Mutations in an antibody Fv modelled against a Methanocella cofactor biosynthesis protein

The target is a dinitrogenase iron-molybdenum cofactor biosynthesis domain-containing protein from Methanocella, and the sequence used may cover only one domain of it. The site lies mainly on helices, with a neighbouring strand and the chain's C-terminal tail alongside. All structures and effects described here come from computational prediction of the complex, not from measurement.

Target sequence: MKIGVPIVAPNGMASEVNDHFGMSEYFAILDVEGDSVKGLEVIRDSPSLKEHKTPAQLLAEHGVEVVLAGGIGPHMIEELLDRGIKIFRGAAGTVEQAFEDYKAGMLSRAKSI

Starting Fv: VH: EVQLQESGPSLVKPSQTLSLTCSVTGDSITEVISSWIRKFPGNKLEYMGYIYEGDETYYHPSLKSRISITRDTSKNQYYLQLNSVTTEDTATYYCARSLLKYWGQGTSVTVSS VL: DIVLTQSPATLSVTPGDSVSLSCRASQSVAGYLHWYQQKSHESPRLLIKYADMLHSGIPSRFSGSGSGTDFTLSINSVETEDFGMYFCQQLGSSPATFGGGTKLEIK

Predicted complex (target, then binder):
């Protein structure tokens, strides 16, 4: 299972969650098996990519199935859901903290419209 | 089977306030973008604005001084108020939701002395 | 404001023809471009979301393509119920704007 997290800058599992999903330049993609992170990839959503793709489209192309987000606008929520991507809101701190909160059921799942 | 229904006056005098209601059945408005759109004579469409979770609103800049969008989640209704109308506000008014996936049938409003 | 220019303004076709409708944005809207149909005396109906995603319940003869500034709605083998107005709409920049429409009519 692949989990996407908007991050401020690459720093592995210590990367800080970016509270601006739609404007985020970087995303961490966690490769998760059960309760364990087996890999971490960082993708860059550069200004030139943003001219042609939405962040949701970019994450879908990388096989992301779940997004952990801090701040995220309603249009981005709707697009992720339309692409079959589950969204959990309330992510904060590091990617590691966001993942632990996700596993513990502490994040709020955004509902389908 | 989400359904939206506009209601309100079909005739309003210049300088008065246009008030419309959108009644929604089949799903809650609480966590969904609830929008107003109008279609002028000549087939020109205008996105007027929305209300969203936490009563967050967005208004078209040309309308911002005159428009108010509100809601009552206990009645599953949202409302358009447009102040100081002129004959140029004559249009068919639509309520719509969820990135305009669902539309009401529209209500024709004429602004005339 | 982002201006969406739709062409042609009117397109006359015979049922069974395949057609393409153009929408051009004055600046990039990435993939935030949607297509609507409005038949006479009906409300608009969403056809294509995010430039190329077919909306649920829409016939597969409809498809969308493009990104950035240039977008196309394609109808493969037009049917009689397809005649009407077609609008593009962007949500990539505030304010959200609509194109002026293309009228698809029987010839």
């Amino acid at each position: 299972m692949k989990i996407g997290v908007p991050i401020v800058a690459p720093n592995g599992m210590a990367s800080e969650v970016n509270d601006h999903f739609g404007m985020s330049e970087y995303f961490a993609i966690l490769d998760v098996e059960g309760d364990s992170v087996k890999g971490l990839e960082v993708i860059r959503d550069s200004p030139s990519l943003k001219e042609h793709k939405t962040p949701a489209q970019l994450l879908a192309e990388h096989g992301v199935e779940v997004v952990l987000a801090g701040g995220i606008g309603p249009h981005m929520i709707e697009e992720l859901l339309d692409r079959g991507i589950k969204i959990f809101r309330g992510a904060a701190g590091t990617v590691e903290q966001a993942f632990e909160d996700y596993k513990a059921g502490m994040l709020s799942r955004a509902k389908s419209i | 089977e989400v359904q939206l229904q506009e209601s309100g006056p079909s005739l309003v005098k210049p300088s008065q306030t246009l008030s419309l209601t959108c009644s929604v059945t089949g799903d809650s408005i609480t966590e969904v973008i609830s929008s107003w759109i109008r279609k002028f004579p000549g087939n020109k469409l205008e996105y007027m604005g929305y209300i969203y979770e936490g009563d967050e609103t967005y208004y078209h800049p040309s309308l911002k001084s005159r428009i108010s969008i509100t809601r009552d989640t206990s009645k599953n209704q949202y409302y358009l108020q447009l102040n100081s109308v002129t004959t140029e506000d004559t249009a068919t008014y639509y309520c719509a939701r969820s990135l305009l996936k669902y539309w009401g049938q529209g209500t024709s409003v004429t602004v005339s002395s | 404001d982002i201006v969406l220019t739709q062409s042609p303004a009117t397109l006359s076709v015979t049922p069974g023809d395949s057609v393409s409708l153009s929408c051009r944005a004055s600046q990039s809207v990435a993939g935030y471009l949607h297509w609507y149909q409005q038949k006479s005396h009906e409300s608009p109906r969403l056809l294509i979301k995010y430039a190329d995603m077919l909306h649920s319940g829409i016939p597969s003869r409809f498809s969308g393509s493009g990104s950035g500034t240039d977008f196309t709605l394609s109808i493969n083998s037009v049917e009689t119920e397809d005649f009407g107005m077609y609008f593009c709409q962007q949500l990539g920049s505030s304010p959200a704007t609509f194109g002026g429409g293309t009228k698809l009519e029987i010839k």

Binder residues carry the prefix H: or L: for the heavy or light chain, and unprefixed residues belong to the target. Numbering is sequential along each chain and follows no antibody scheme. In the starting model, the heavy chain meets Pro74, His75, Glu78, Arg89 and the tail ending at Ile113. The light chain covers Glu51, His52, Thr54, Met76, Glu79 and Arg83, and shares His75 and Asp82 with the heavy chain. Each mutant is made from, and compared with, the best design so far, called the working design.

For H:Ile33Asn + L:Tyr32Ile, predicted binding to the target is far lower. H:Ile33 in CDR-H1 rests against Pro74, His75 and Glu78, and L:Tyr32 in CDR-L1 lies on Thr54 and Met76. The mutant yields no reliable model of the complex, so its contacts are unknown. A polar amide in place of a hydrocarbon and a short branched chain in place of a ring could each spoil the packing. The starting design is kept.

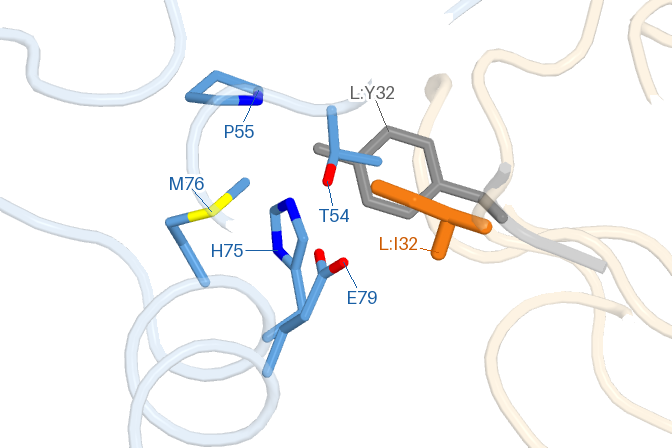
L:Tyr32Ile near Thr54, Met76 and Glu79, with the old side chain in gray, the new one in orange and target residues in blue. These views use one predicted model apiece and draw its polar contacts as dashes; the discussion ignores those that don't recur across predictions.

H:Glu53Trp + L:Met53Tyr renders the binder much less potent in the prediction. H:Glu53 in CDR-H2 forms a salt bridge with Arg89, while L:Met53 in CDR-L2 lies against Asp82 and Arg83. No dependable placement emerges for the mutant. Both mutations replace a flexible chain with a large, rigid ring that may be hard to accommodate, and both are discarded.

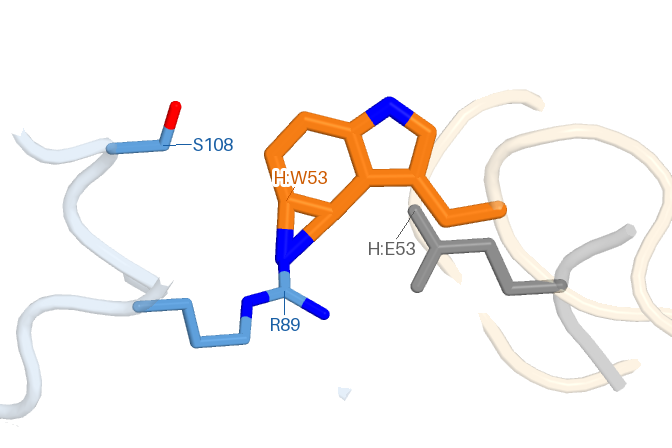
H:Glu53Trp with Arg89 and Ser108.

H:Ile33Met + H:Leu99Asn is expected to strengthen the complex. H:Met33 keeps the isoleucine's contacts with Pro74 and His75 but leaves Glu78. In CDR-H3, H:Leu99 touches His75 and Glu78 and hydrogen-bonds to Glu78 through its backbone; H:Asn99 still touches Glu78 but hydrogen-bonds to His75 instead. Elsewhere, H:Asp27 reaches Ile113 and H:Tyr50 reaches Pro74. An unbranched methionine may settle more easily against the target's rings, and an amide may suit the polar surroundings, but the two effects cannot be separated. This mutant becomes the working design.

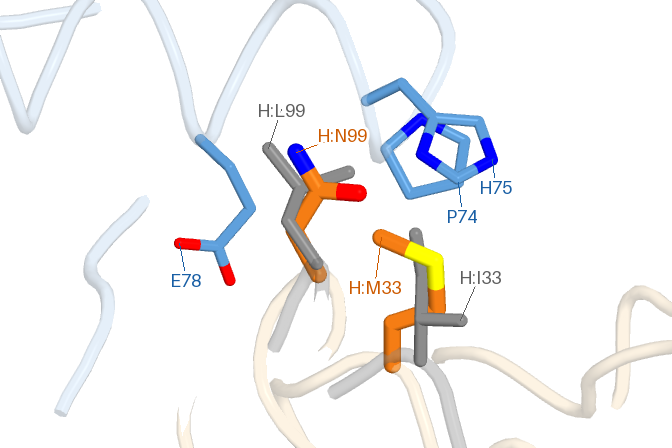
H:Ile33Met + H:Leu99Asn with Pro74, His75 and Glu78.

H:Tyr52Met + L:Tyr32Phe is likely a major setback. H:Tyr52 in CDR-H2 sits against Pro74, and L:Tyr32 covers Thr54 and Met76. The mutant cannot be placed on the target with confidence. Aromatic faces pack well on proline, so losing the heavy-chain ring is a plausible cause, although loss of the light-chain hydroxyl may also matter. Neither mutation is retained.

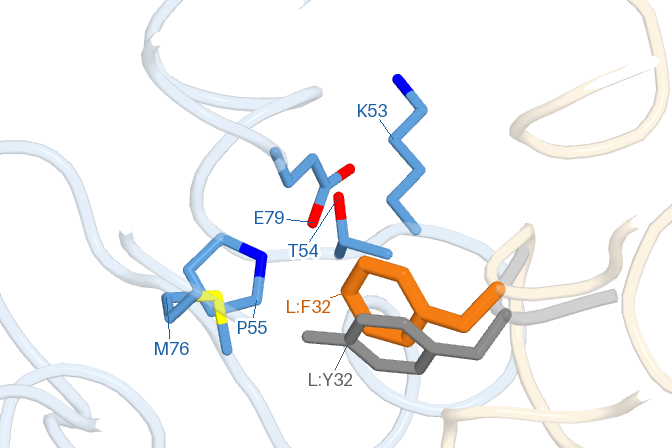
L:Tyr32Phe, overlaid on the working design's pose, with Thr54, Met76 and Glu79.

For L:Leu91Phe, computed binding is higher. This CDR-L3 position contacts His75 both before and after the mutation, while H:Asn99 trades its hydrogen bond to His75 for simple packing. A flat phenyl ring probably offers the imidazole a broader surface than leucine does. L:Phe91 joins the working design.

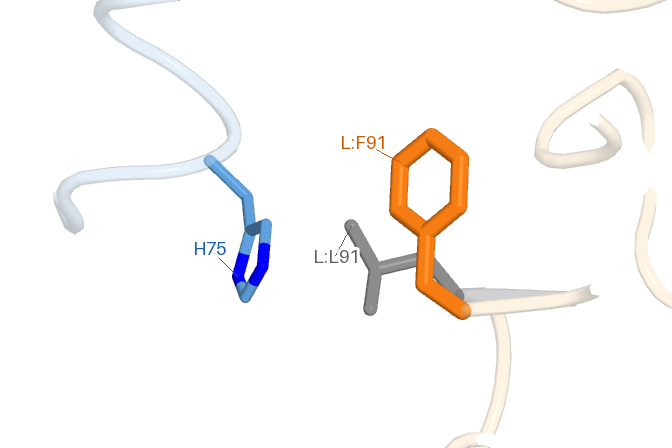
L:Leu91Phe beside His75.

H:Ile29Ser leaves the predicted potency about where it was. H:Ile29 in CDR-H1 has no consistent contact with the target, and the serine only grazes Ile113. H:Glu31 gains a salt bridge with Arg89 and H:Ser98 a hydrogen bond to Glu78, which suggests a small rearrangement of the loops. These added contacts bring no clear benefit, and the working design keeps its isoleucine.

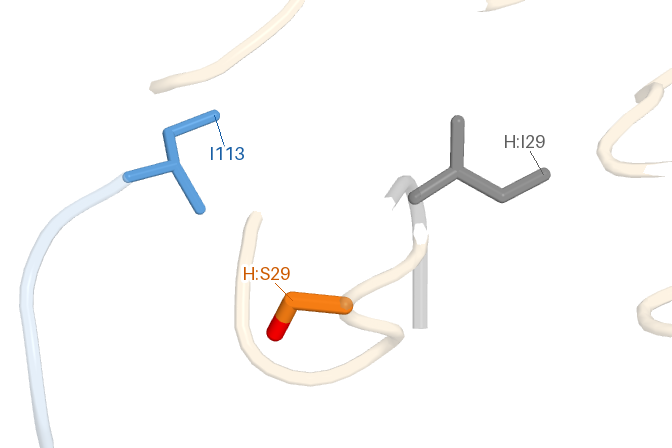
H:Ile29Ser near Ile113.

H:Tyr52His is expected to weaken the complex severely. The tyrosine lies on Pro74, whereas the histidine contacts Ile113 instead, and H:Asn99 comes away from His75. This single mutation shows that the position matters in its own right. A smaller, more polar ring is apparently a poor cover for the proline, and H:Tyr52 stays.

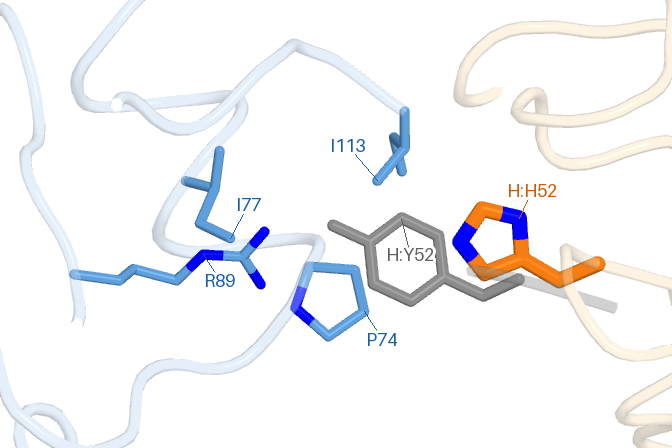
H:Tyr52His with Pro74, Ile77, Arg89 and Ile113.

H:Glu31Gln + H:Tyr50Gln is likely a large step backward. H:31 only brushes Lys111 in either form. H:Tyr50 in CDR-H2 packs against Pro74, but the glutamine merely skims His75. H:Asn99 recovers its hydrogen bond to His75, and the framework residue L:Ser67 stops packing on His52. Removing a ring from Pro74 is the more obvious explanation, though the lost charge at H:31 may contribute. The mutant is set aside.

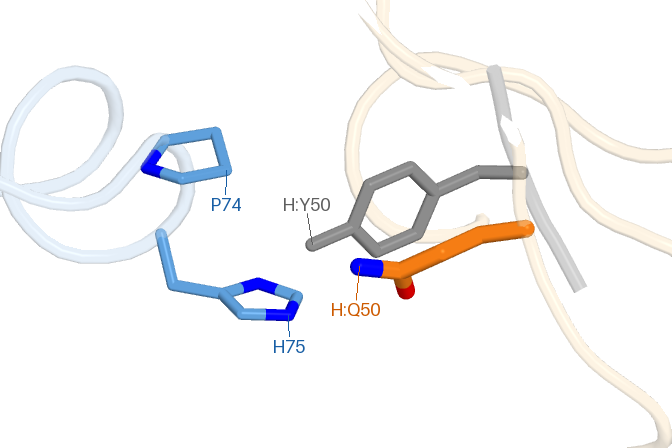
H:Tyr50Gln with Pro74 and His75.

For H:Asp27Ser + L:Ser28Tyr, modelled binding is lower. H:27 in CDR-H1 touches Ile113 either way. L:Ser28 in CDR-L1 hydrogen-bonds to the backbone of Glu51, whereas the tyrosine lies against Lys50. L:Ala30 loses His52, L:Tyr32 loses Met76 and H:Asn99 loses His75. New hydrogen bonds from H:Arg97 to the Ile113 backbone and from L:Tyr32 to Glu79 evidently do not compensate. The serine's short reach may be what keeps its loop seated close to the target. The working design is unchanged.

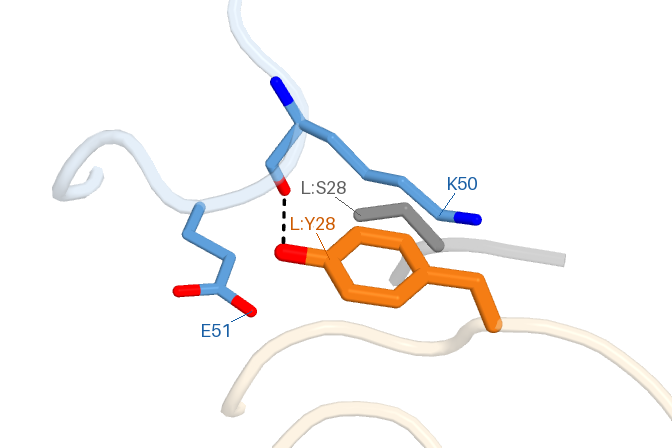
L:Ser28Tyr with Lys50 and Glu51.

H:Tyr50Arg + L:Phe91Ile is predicted to make the binder far less potent. The mutations remove the rings that meet Pro74 and His75, respectively, and no trustworthy model of the complex results. A charged arginine is probably a poor partner for proline, and isoleucine lacks a flat face for histidine, so either could be responsible. Both aromatic residues are kept.

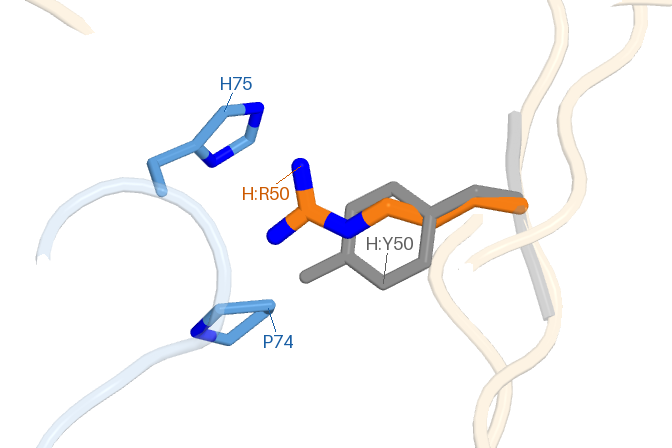
H:Tyr50Arg, overlaid on the working design's pose, with Pro74 and His75.

H:Tyr102Ser + L:Ser28Val is expected to weaken the complex. H:Tyr102 in CDR-H3 makes slight contact with Ile113, which the serine does not maintain. L:Val28 touches Glu51 but has no hydroxyl with which to bond to its backbone, and H:Met33 picks up a contact with Glu78. The decline again coincides with loss of the L:Ser28 hydrogen bond, although the heavy-chain mutation may share the blame. Neither is carried forward.

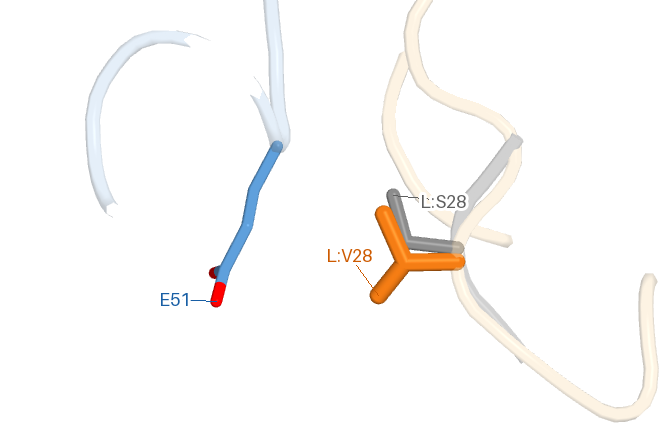
L:Ser28Val beside Glu51.

H:Tyr52Arg + L:Tyr50Arg is likely a severe setback. H:Tyr52 covers Pro74, and L:Tyr50 in CDR-L2 packs against Glu79 and Asp82 while hydrogen-bonding to the backbone of the first and to the second. The mutant has no credible bound position. Arginine might seem suited to these acidic residues, but it is unlikely to reproduce the tyrosine's fit. Because changing H:Tyr52 alone is already damaging, the light-chain effect remains uncertain. Both tyrosines remain.

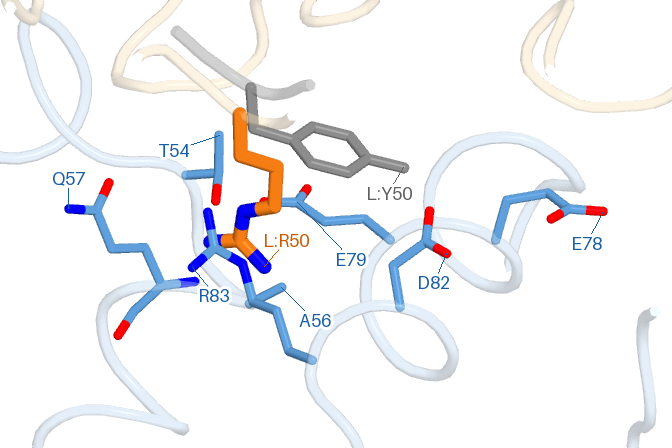
L:Tyr50Arg, overlaid on the working design's pose, with Glu78, Glu79, Asp82 and Arg83.

For L:Phe91Pro, predicted binding is much lower. The phenylalanine rests on His75, while the proline makes no lasting contact with the target. H:Asn99 also loses His75, and H:Asp27 loses Ile113. Proline is probably too short to reach the histidine and may distort CDR-L3 as well. The working design retains L:Phe91.

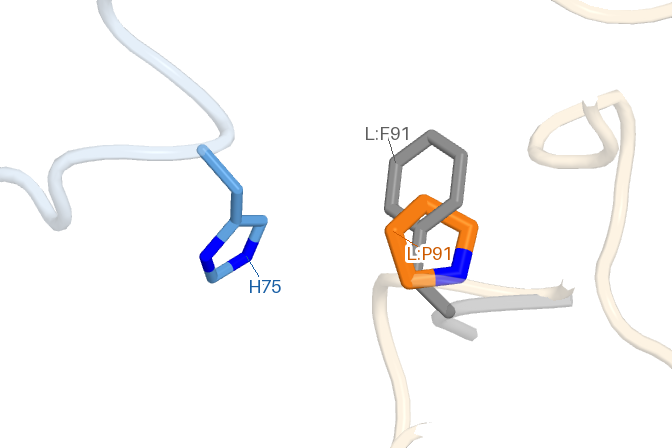
L:Phe91Pro beside His75.

H:Tyr50Gly + H:Tyr52Met renders the modelled binder far less potent. Both tyrosines contact Pro74, and without them the prediction does not settle on a reliable complex. Glycine offers no side chain and methionine no ring, so the proline presumably loses most of its cover. The mutant is dropped.

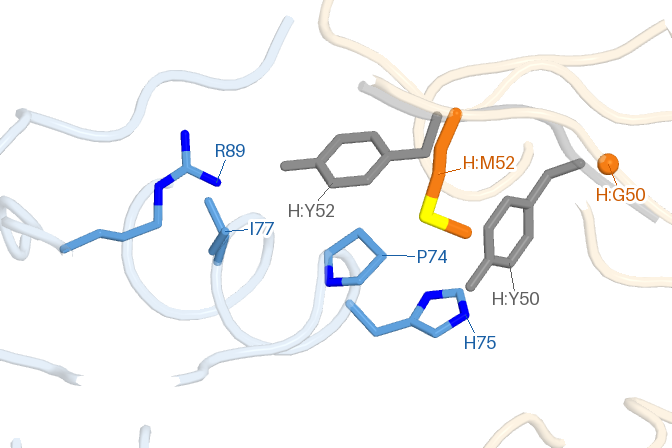
H:Tyr50Gly + H:Tyr52Met with Pro74, His75, Ile77 and Arg89.

H:Met33Ile + L:Tyr32Leu is expected to loosen the complex. The restored isoleucine contacts Pro74 and His75, as methionine does. L:Leu32 keeps Thr54 but no longer reaches Met76. L:Met53 also loses Asp82, while H:Asn99 regains its hydrogen bond to His75. Reduced coverage at L:32 is a reasonable explanation, but the reversion at H:33 could also carry a cost. H:Met33 and L:Tyr32 are kept.

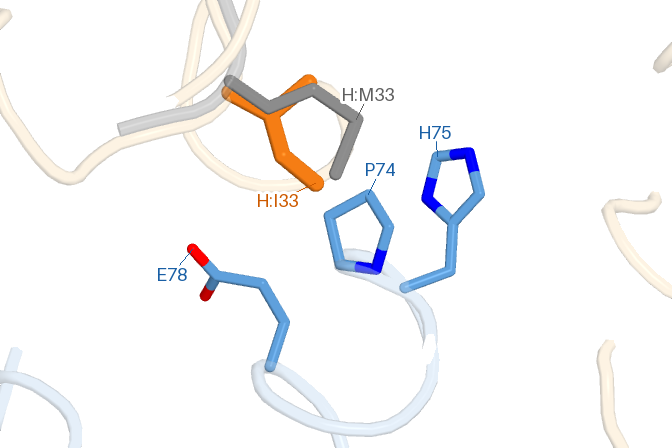
H:Met33Ile with Pro74, His75 and Glu78.

H:Ile29Ser + H:Glu53Leu is likely an improvement. H:Leu53 gives up the glutamate's salt bridge and barely reaches Arg89. As with H:Ile29Ser alone, the serine grazes Ile113, H:Glu31 pairs with Arg89 and H:Ser98 bonds to Glu78; here H:Asn99 also leaves His75. Since the serine alone is about neutral, the gain points to H:Leu53, at least in this combination. Once H:Glu31 serves Arg89, a second acid nearby may be unnecessary or repulsive, though the contacts do not establish this. Both mutations enter the working design.

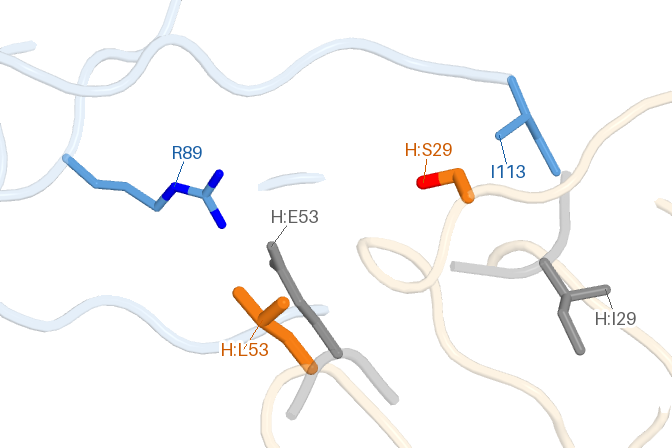
H:Ile29Ser + H:Glu53Leu with Arg89 and Ile113.

This last mutant is the best design overall. It carries H:Ile29Ser + H:Ile33Met + H:Glu53Leu + H:Leu99Asn + L:Leu91Phe, has a confidently modelled interface, and is predicted to bind far better than the starting Fv.

Final Fv: VH: EVQLQESGPSLVKPSQTLSLTCSVTGDSSTEVMSSWIRKFPGNKLEYMGYIYLGDETYYHPSLKSRISITRDTSKNQYYLQLNSVTTEDTATYYCARSNLKYWGQGTSVTVSS VL: DIVLTQSPATLSVTPGDSVSLSCRASQSVAGYLHWYQQKSHESPRLLIKYADMLHSGIPSRFSGSGSGTDFTLSINSVETEDFGMYFCQQFGSSPATFGGGTKLEIK

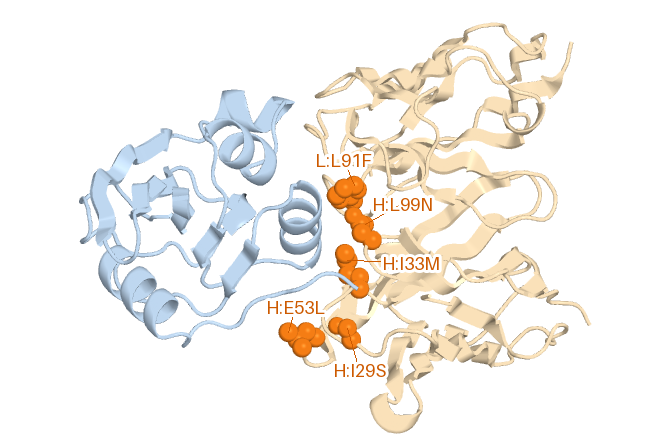
The final complex, with the target in pale blue, the binder in pale orange and side chains that differ from the start as orange spheres.

The predictions favor aromatic cover for Pro74 and His75, supplied by tyrosines at H:50 and H:52 and phenylalanine at L:91, with methionine at H:33 alongside. The evidence is most direct for H:52 and L:91, which were each mutated alone. Paired mutations also support tyrosine at L:32, over Thr54 and Met76, and a small hydroxyl side chain at L:28 for the Glu51 backbone. H:Asn99 belongs to a favorable pair but has no steady contact in the final model.

Around this centre, the favored model meets the acidic helix face with L:Tyr50, H:Ser98 and salt bridges from L:Lys49 to Asp82 and from H:Lys101 to Glu78 and Asp82. H:Asp27, H:Val32, H:Ser98 and H:Tyr102 surround Ile113, and L:Ala30 and L:Ser67 meet His52, though most of these positions are untested. A single acid at H:31 appears sufficient for Arg89, with leucine at H:53. The predictions argue against smaller or charged replacements for the central rings, proline at L:91, larger residues at L:28, and bulky rings at H:53 and L:53 together.